# Substitutions at the interface of a minibinder and a TerB family protein

A loop tryptophan, flanked in the binding site by a helical tyrosine, is the most distinctive residue on this surface of the target, a TerB family tellurite resistance protein from Burkholderiaceae. A 67-residue minibinder meets the site mainly through its first helix. All structures and effects on binding described here are computational predictions, not experimental measurements.

Target sequence: MRHYHCNSPEAAGRILAACLLSDGHLGLTELEALDRCGMERRLSLNRSRLLSIVQTLYEDLTRCGYLSWSDVCQVDPATLACLAADVHDRQLRRDIIDLCNEAVMADHSYCDREADFLRLLRDAWQLPAQ

Starting binder sequence: PSEEEYREAHRVLNNAKIAILQSGIDVGSMYVERGPDGEFRIVIDNQISLTLDEARELARRLRARLQ

Predicted complex (target, then binder):
Amino acid sequence: MRHYHCNSPEAAGRILAACLLSDGHLGLTELEALDRCGMERRLSLNRSRLLSIVQTLYEDLTRCGYLSWSDVCQVDPATLACLAADVHDRQLRRDIIDLCNEAVMADHSYCDREADFLRLLRDAWQLPAQ
Amino acid sequence: PSEEEYREAHRVLNNAKIAILQSGIDVGSMYVERGPDGEFRIVIDNQISLTLDEARELARRLRARLQ
């Protein structure tokens, strides 16, 4: 895994990228929803940088030996815990949750993997369920 | 095909998908398949079928235009 500073735009963006990869349906609909939800203001992260982070995360996960990348790449709970540990700021955590929710609802294809991702993330940060 | 060959095909798919999105183009689906000849292909919206080399070239040209 690449190393990012705690509470950086990249640390936050990597969690959002993991959410986007969990369902395999990243497209312009999700990106437009993130822009409307204020991603650049809330995370200090523009669309181009987010897409670069998605590509970097995908490459890193591929090197870990996952075989079925055609549909979904879901990080395991230990990996998610490591990503979550790099974000301590309370408001940033809430912003990431809000943006993940907007992205997963945008294409109307909400699935069990996205639900599991969000549940584990909320648990790691001790945030209430929606 | 070996595990490494599958991983490479999916790296090509992901690289092309990201380049397409960075260019402001949306696609409904992208996936890896094997043709009757046994070669991997990247299929876009169930209509366009690219060899891995064609998908690599597409991604390269799209990114060159973003400079």
């Amino acid at each position: 895994m690449r190393h990012y500073h705690c509470n950086s735009p990249e640390a936050a963006g990597r969690i959002l990228a993991a959410c986007l990869l969990s369902d395999g349906h990243l497209g312009l609909t999700e990106l437009e929803a993130l822009d409307r939800c204020g991603m650049e203001r809330r995370l200090s992260l523009n669309r181009s940088r987010l897409l670069s982070i998605v590509q970097t995360l995908y490459e890193d996960l591929t090197r870990c030996g996952y075989l079925s990348w055609s549909d979904v790449c879901q990080v395991d709970p230990a990996t998610l815990a490591c990503l979550a540990a790099d974000v301590h700021d309370r408001q940033l955590r809430r912003d990431i949750i809000d943006l993940c929710n907007e992205a997963v609802m945008a294409d109307h294809s909400y699935c069990d993997r996205e639900a599991d991702f969000l549940r584990l993330l909320r648990d790691a940060w001790q945030l209430p369920a929606q | 095909p070996s595990e490494e060959e599958y991983r490479e095909a999916h790296r090509v798919l992901n690289n092309a998908k990201i380049a397409i999105l960075q260019s402001g183009i949306d696609v409904g689906s992208m996936y890896v398949e094997r043709g009757p000849d046994g070669e991997f292909r990247i299929v876009i919206d169930n209509q366009i079928s690219l060899t891995l080399d064609e998908a690599r070239e597409l991604a390269r040209r799209l990114r060159a235009r973003l400079q």

Each round is compared with the parent sequence, the best design up to that point.

## Round 1: p.Ile18Leu

The substitution p.Ile18Leu is disfavored by the calculation. Binder Ile18, in helix 1, rests against target Leu51 and Gln55, whereas the leucine variant cannot be placed reliably. Both side chains have the same size and similar hydrophobicity, which suggests that the position of the branch matters.

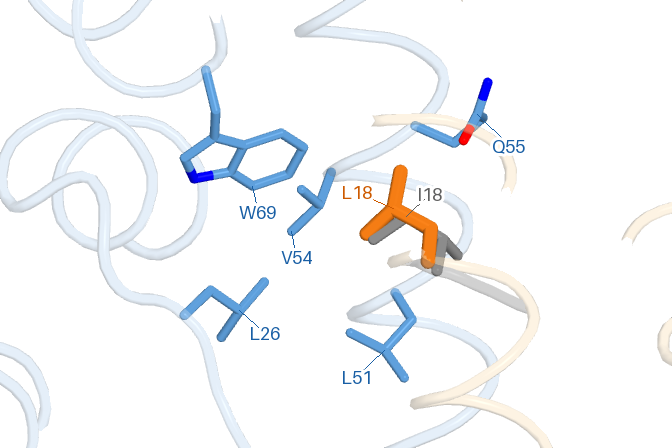
The p.Ile18Leu site, with the old side chain in gray, the new one in orange and target residues, including Leu51 and Gln55, in blue. The close-ups each come from a single predicted structure, whose polar contacts are dashed; the description keeps to bonds found in a majority of the models.

## Round 2: p.Leu21Phe

With p.Leu21Phe, predicted affinity is lower. Binder Leu21, late in helix 1, fills a nonpolar patch formed by target Leu26, Gly27, Leu28 and Leu51. No dependable binding mode emerges with phenylalanine, whose rigid ring may be too bulky here.

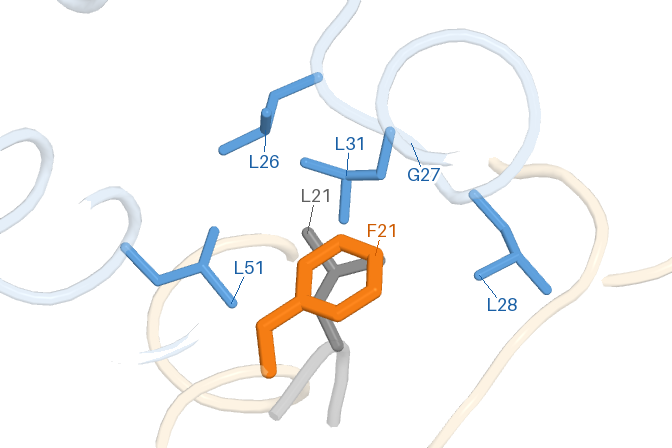
Binder p.Leu21Phe beside target Leu26, Gly27, Leu28 and Leu51.

## Round 3: p.His10Trp

Predicted affinity is essentially unchanged by p.His10Trp, which is not adopted. Binder His10, in helix 1, lies against target Trp69 and Ser70 and hydrogen-bonds to the Ser70 backbone, while its own backbone bonds to target Tyr58. The tryptophan variant's placement is uncertain, so contacts cannot explain the tie.

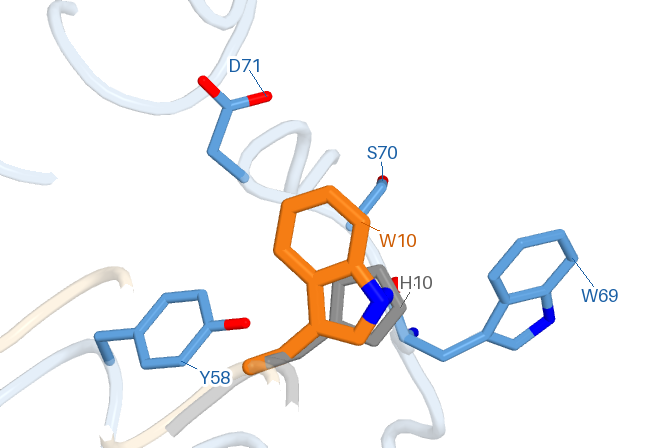
Binder p.His10Trp near target Tyr58, Trp69 and Ser70.

## Round 4: p.Gln22Glu + p.Arg63Gly

Together, p.Gln22Glu + p.Arg63Gly are predicted to destabilize the complex. In the parent sequence, Gln22 touches target Leu51, and Arg63 reaches from helix 2 to hydrogen-bond with target Gln55. The variant has no well-defined position. A charge beside leucine, a lost hydrogen bond or a helix loosened by glycine could each be responsible.

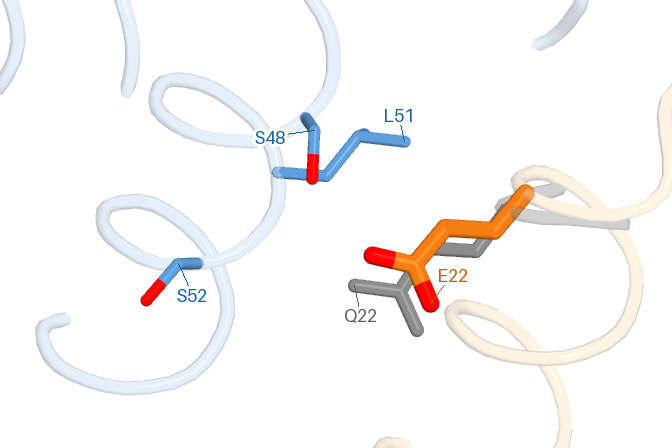
Binder p.Gln22Glu with target Ser48, Leu51 and Ser52.

## Round 5: p.Leu21Ile

The calculation disfavors p.Leu21Ile. The fit of binder Leu21 against target residues 26–28 and Leu51 gives way to an uncertain arrangement. Isoleucine keeps the volume but branches closer to the backbone, so this patch appears to be sensitive to shape.

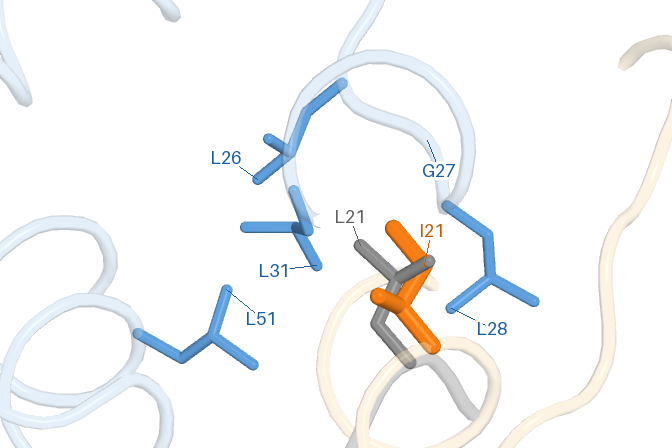
Binder p.Leu21Ile facing target Leu26, Leu28 and Leu51.

## Round 6: p.Leu21Met

Predicted affinity falls with p.Leu21Met. Methionine is nonpolar and flexible, yet it yields no trustworthy counterpart to the packing of binder Leu21 on the target's leucine patch. An unbranched chain may fill the space less snugly and cost more to immobilize.

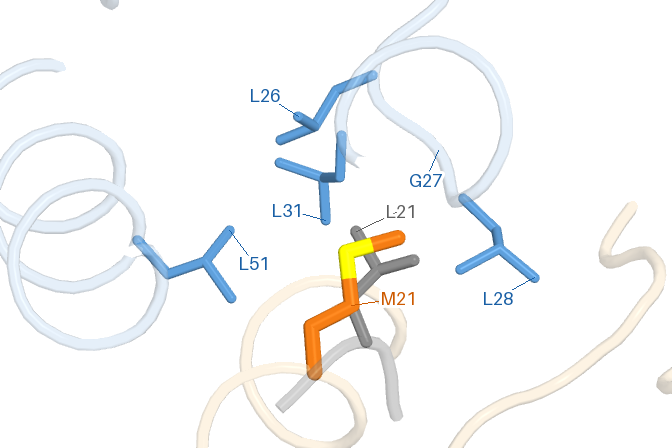
Binder p.Leu21Met among target Leu26, Leu28, Leu31 and Leu51.

## Round 7: p.Glu3Arg

The charge reversal p.Glu3Arg is neutral in the calculation and is not retained. Binder Glu3, at the start of helix 1, leans on target Leu67, while arginine finds no persistent partner. This peripheral contact probably contributes little.

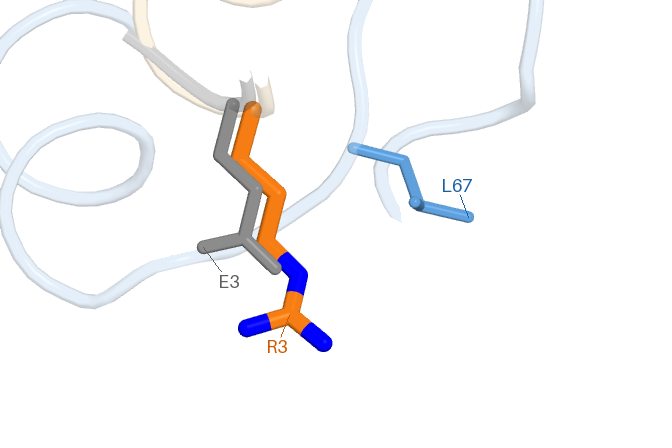
Binder p.Glu3Arg and target Leu67.

## Round 8: p.Leu21Met + p.Ile25Val

For p.Leu21Met + p.Ile25Val, predicted affinity is lower, and the starting design remains the parent sequence. Binder Ile25, in a loop, only grazes target Leu28, beside the patch covered by binder Leu21. The variant's contacts are unresolved. Methionine alone is already disfavored, and shortening residue 25 does not rescue it.

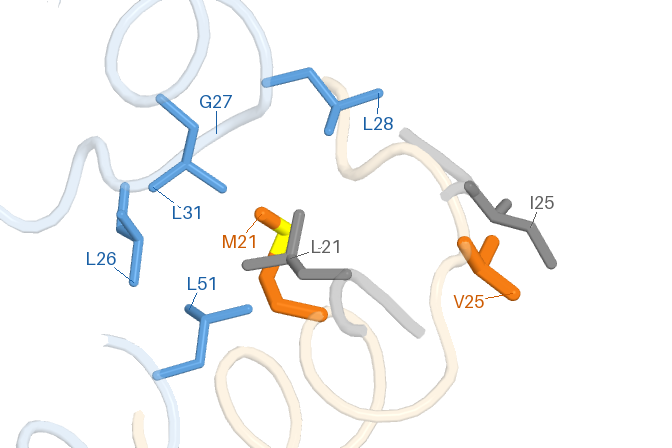
Binder p.Leu21Met + p.Ile25Val near target Leu26, Leu28 and Leu51.

## Round 9: p.Asn14Phe

The substitution p.Asn14Phe is favored by the calculation and enters the parent sequence. Binder Asn14, midway along helix 1, contacts only target Tyr58. Phenylalanine keeps that contact and extends to target Leu21, Val54 and Asp71. Burying a large ring in this mostly nonpolar pocket plausibly outweighs the loss of the hydrogen bond between the binder's His10 backbone and target Tyr58.

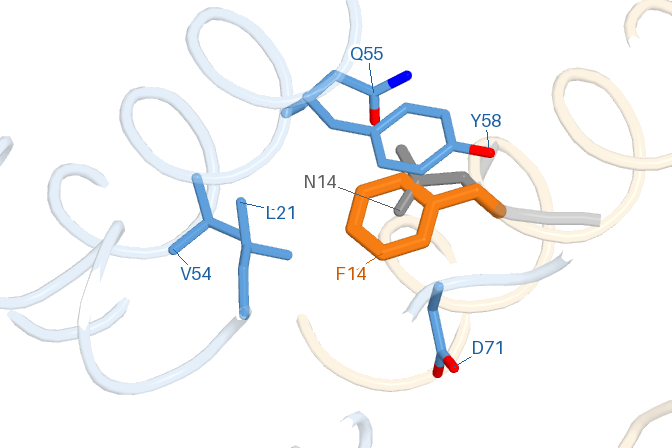
Binder p.Asn14Phe with target Leu21, Val54, Tyr58 and Asp71.

## Round 10: p.Ile18Ala

With p.Ile18Ala, predicted affinity is much lower. Alanine lacks most of the side chain that binder Ile18 lays against target Leu51 and Gln55, and no credible complex is obtained. This packing seems necessary even with binder Phe14 one helical turn away.

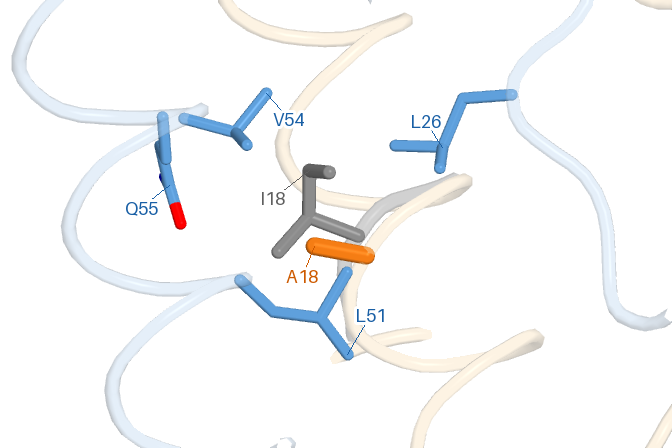
Binder p.Ile18Ala opposite target Leu51, Val54 and Gln55.

## Round 11: p.Arg7Val + p.Asn15Tyr

The pair p.Arg7Val + p.Asn15Tyr leaves predicted affinity about level and is not carried forward. Binder Arg7 hydrogen-bonds to the backbone of target Leu67, whereas valine makes no lasting contact. Farther along helix 1, Tyr15 packs against target Gln55 in place of the Asn15 hydrogen bond, and binder Gln22 gains a bond to the backbone of target Ser48. These gains and losses may cancel.

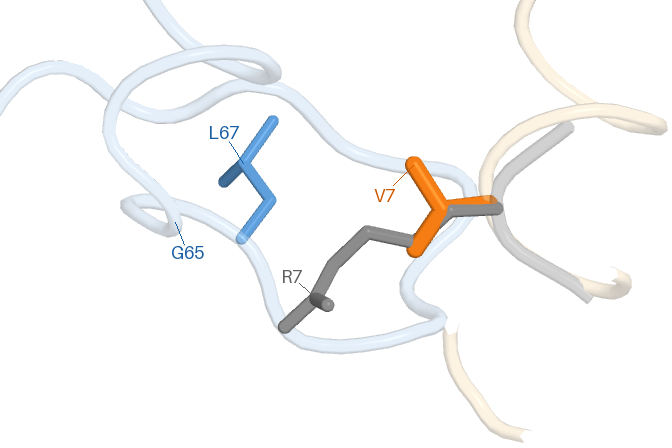
Binder p.Arg7Val beside target Gly65 and Leu67.

## Round 12: p.Ile18Val

The calculation is indifferent to p.Ile18Val, so the parent sequence keeps isoleucine. Valine preserves the contacts with target Leu51 and Gln55, and binder Lys17 now also packs against target Leu26. Valine shares a branched β-carbon with isoleucine, unlike leucine and alanine, which suggests that position 18 needs bulk close to the backbone.

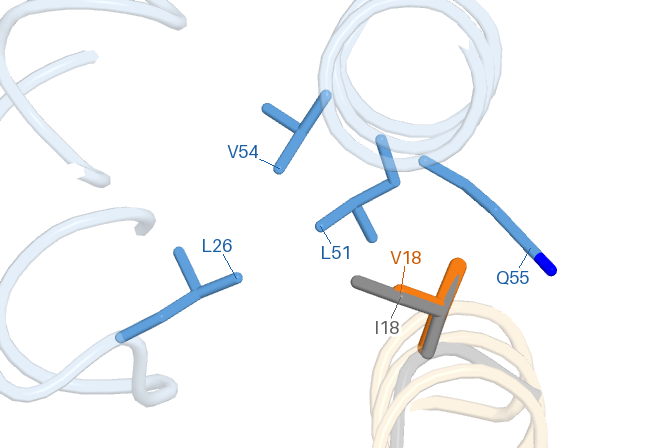
Binder p.Ile18Val with target Leu26, Leu51 and Gln55.

## Round 13: p.Phe14Met + p.Asp26Leu

Combining p.Phe14Met + p.Asp26Leu is predicted to destabilize the complex. Binder Phe14 occupies the pocket beside target Tyr58, and binder Asp26, in a loop, touches target Leu28. Neither replacement can be located with confidence. Loss of the ring is a plausible cause, but it cannot be separated from the loop change.

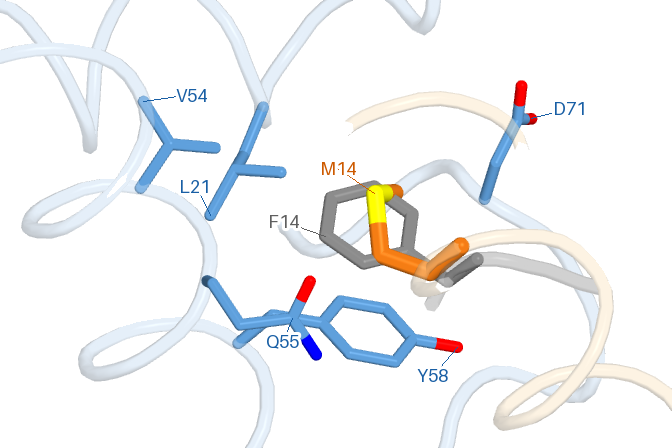
Binder p.Phe14Met near target Leu21, Val54 and Tyr58.

## Round 14: p.Phe14Leu + p.Ile18Met

The calculation strongly disfavors p.Phe14Leu + p.Ile18Met. The original binder residues cover adjoining surfaces, from target Tyr58 and Val54 to Leu51 and Gln55, and the variant finds no convincing position. Removing both the aromatic ring and the β-branch probably disrupts the center of the interface, although the share of each is unknown.

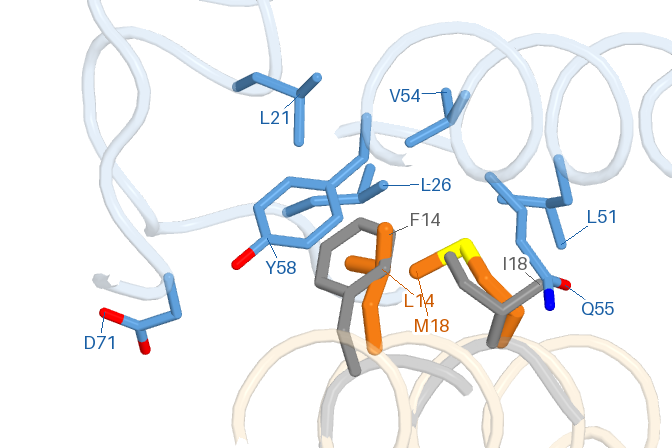
Binder p.Phe14Leu + p.Ile18Met facing target Leu51, Val54, Gln55 and Tyr58.

## Round 15: p.His10Tyr + p.Arg11Leu

With p.His10Tyr + p.Arg11Leu, predicted affinity is much higher, and both substitutions join the parent sequence. Binder Tyr10 maintains the packing against target Trp69 and Ser70 and adds a hydrogen bond to the Trp69 backbone. Whereas binder Arg11 only brushes target Tyr58 and Thr62, Leu11 settles against both and against Glu59, plausibly extending the nonpolar face of helix 1.

Elsewhere, binder Arg7 now contacts target Thr62 and bonds to its backbone, and binder Asp26 bonds to the backbone of target Leu28. Binder Lys17 loses its bond to the backbone of target Leu26. This round alone cannot divide the credit between the substitutions.

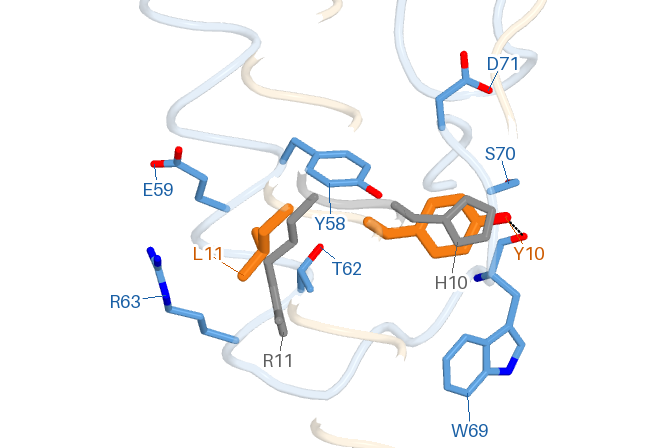
Binder p.His10Tyr + p.Arg11Leu with target Tyr58, Glu59, Thr62, Trp69 and Ser70.

## Round 16: p.Tyr10His

The reversion p.Tyr10His lowers predicted affinity. Histidine still lies against target Trp69 and Ser70 but lacks the hydrogen bond to the Trp69 backbone. Because binder Leu11 is retained, the comparison isolates a contribution from tyrosine, whose longer, hydroxyl-tipped side chain may fit this loop better.

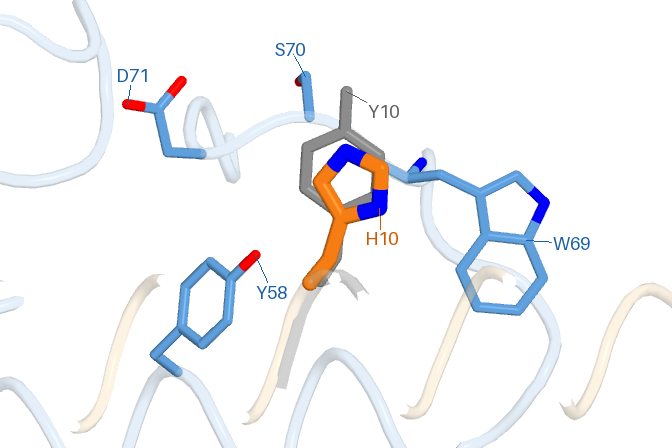
Binder p.Tyr10His beside target Trp69 and Ser70.

## Round 17: p.Tyr6Phe + p.Gln22Met

The substitutions p.Tyr6Phe + p.Gln22Met make no appreciable difference to predicted affinity and are not kept. Binder Phe6 rests on target Trp69 as tyrosine does, so the hydroxyl seems dispensable. At the other end of helix 1, Met22 retains the contact with target Leu51 and adds one with Ser52, without evident benefit.

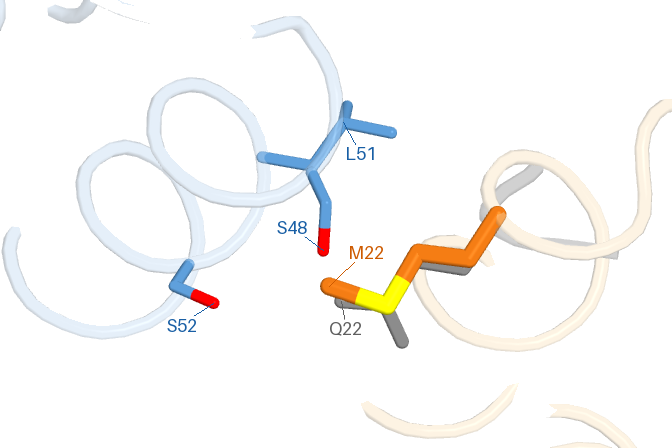
Binder p.Gln22Met near target Ser48, Leu51 and Ser52.

## Round 18: p.Tyr10His + p.Asp26Glu

The combination p.Tyr10His + p.Asp26Glu is disfavored by the calculation. In the binder's loop, Glu26 reproduces the packing and backbone hydrogen bond that Asp26 makes with target Leu28. Binder His10 loses the contact with target Ser70, although here it does bond to the Trp69 backbone. That bond alone may therefore not explain the preference for tyrosine, though a cost from glutamate cannot be excluded.

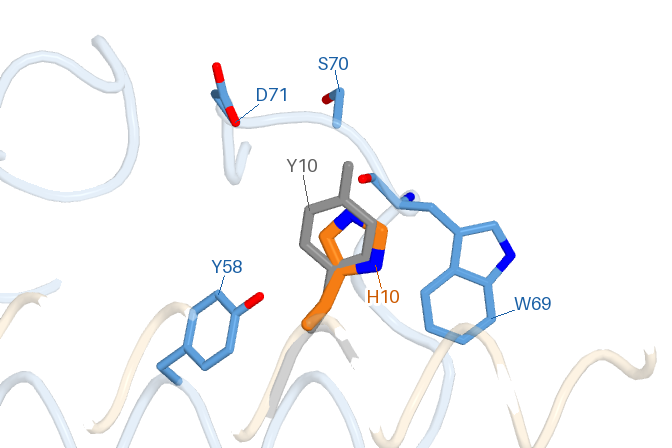
Binder p.Tyr10His with target Tyr58, Trp69, Ser70 and Asp71.

## Final design and interface preferences

The best design is that of round 15, carrying p.His10Tyr + p.Arg11Leu + p.Asn14Phe. Its predicted affinity is much higher than that of the starting design, and its interface is modelled with confidence.

Final binder sequence: PSEEEYREAYLVLFNAKIAILQSGIDVGSMYVERGPDGEFRIVIDNQISLTLDEARELARRLRARLQ

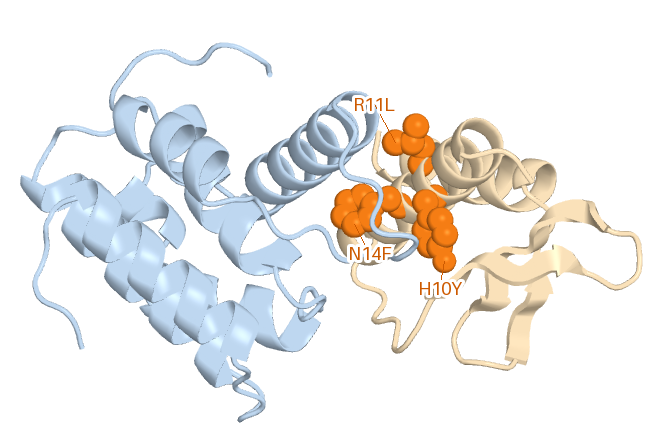
The final complex, with the target in pale blue, the binder in pale orange and the side chains that differ from the start as orange spheres.

The predictions favor a helix that presents a largely nonpolar face through binder positions 10, 11, 14, 18 and 21. Tyrosine is preferred to histidine at position 10, against target Trp69 and Ser70, and phenylalanine at position 14 suits the pocket lined by target Leu21, Val54 and Tyr58. Leucine at position 11 covers target Tyr58, Glu59 and Thr62, although its effect is never isolated. Position 18 calls for a β-branched residue, isoleucine or valine, against target Leu51 and Gln55. Position 21 does best with leucine on the patch around target Leu26 and Leu28.

Polar contacts border this core in the final model: binder Asn15 and Arg63 hydrogen-bond to target Gln55, and binder Lys17 forms a salt bridge with target Asp71. Binder positions 3, 6, 7 and 15 appear tolerant of the substitutions tried.

The calculations argue against leucine or alanine at binder position 18 and against phenylalanine, isoleucine or methionine at position 21. Aliphatic replacements for Phe14, methionine at position 18 and p.Gln22Glu + p.Arg63Gly are also disfavored, though only tested within pairs. At the center of this site, side-chain shape appears to matter as much as hydrophobicity.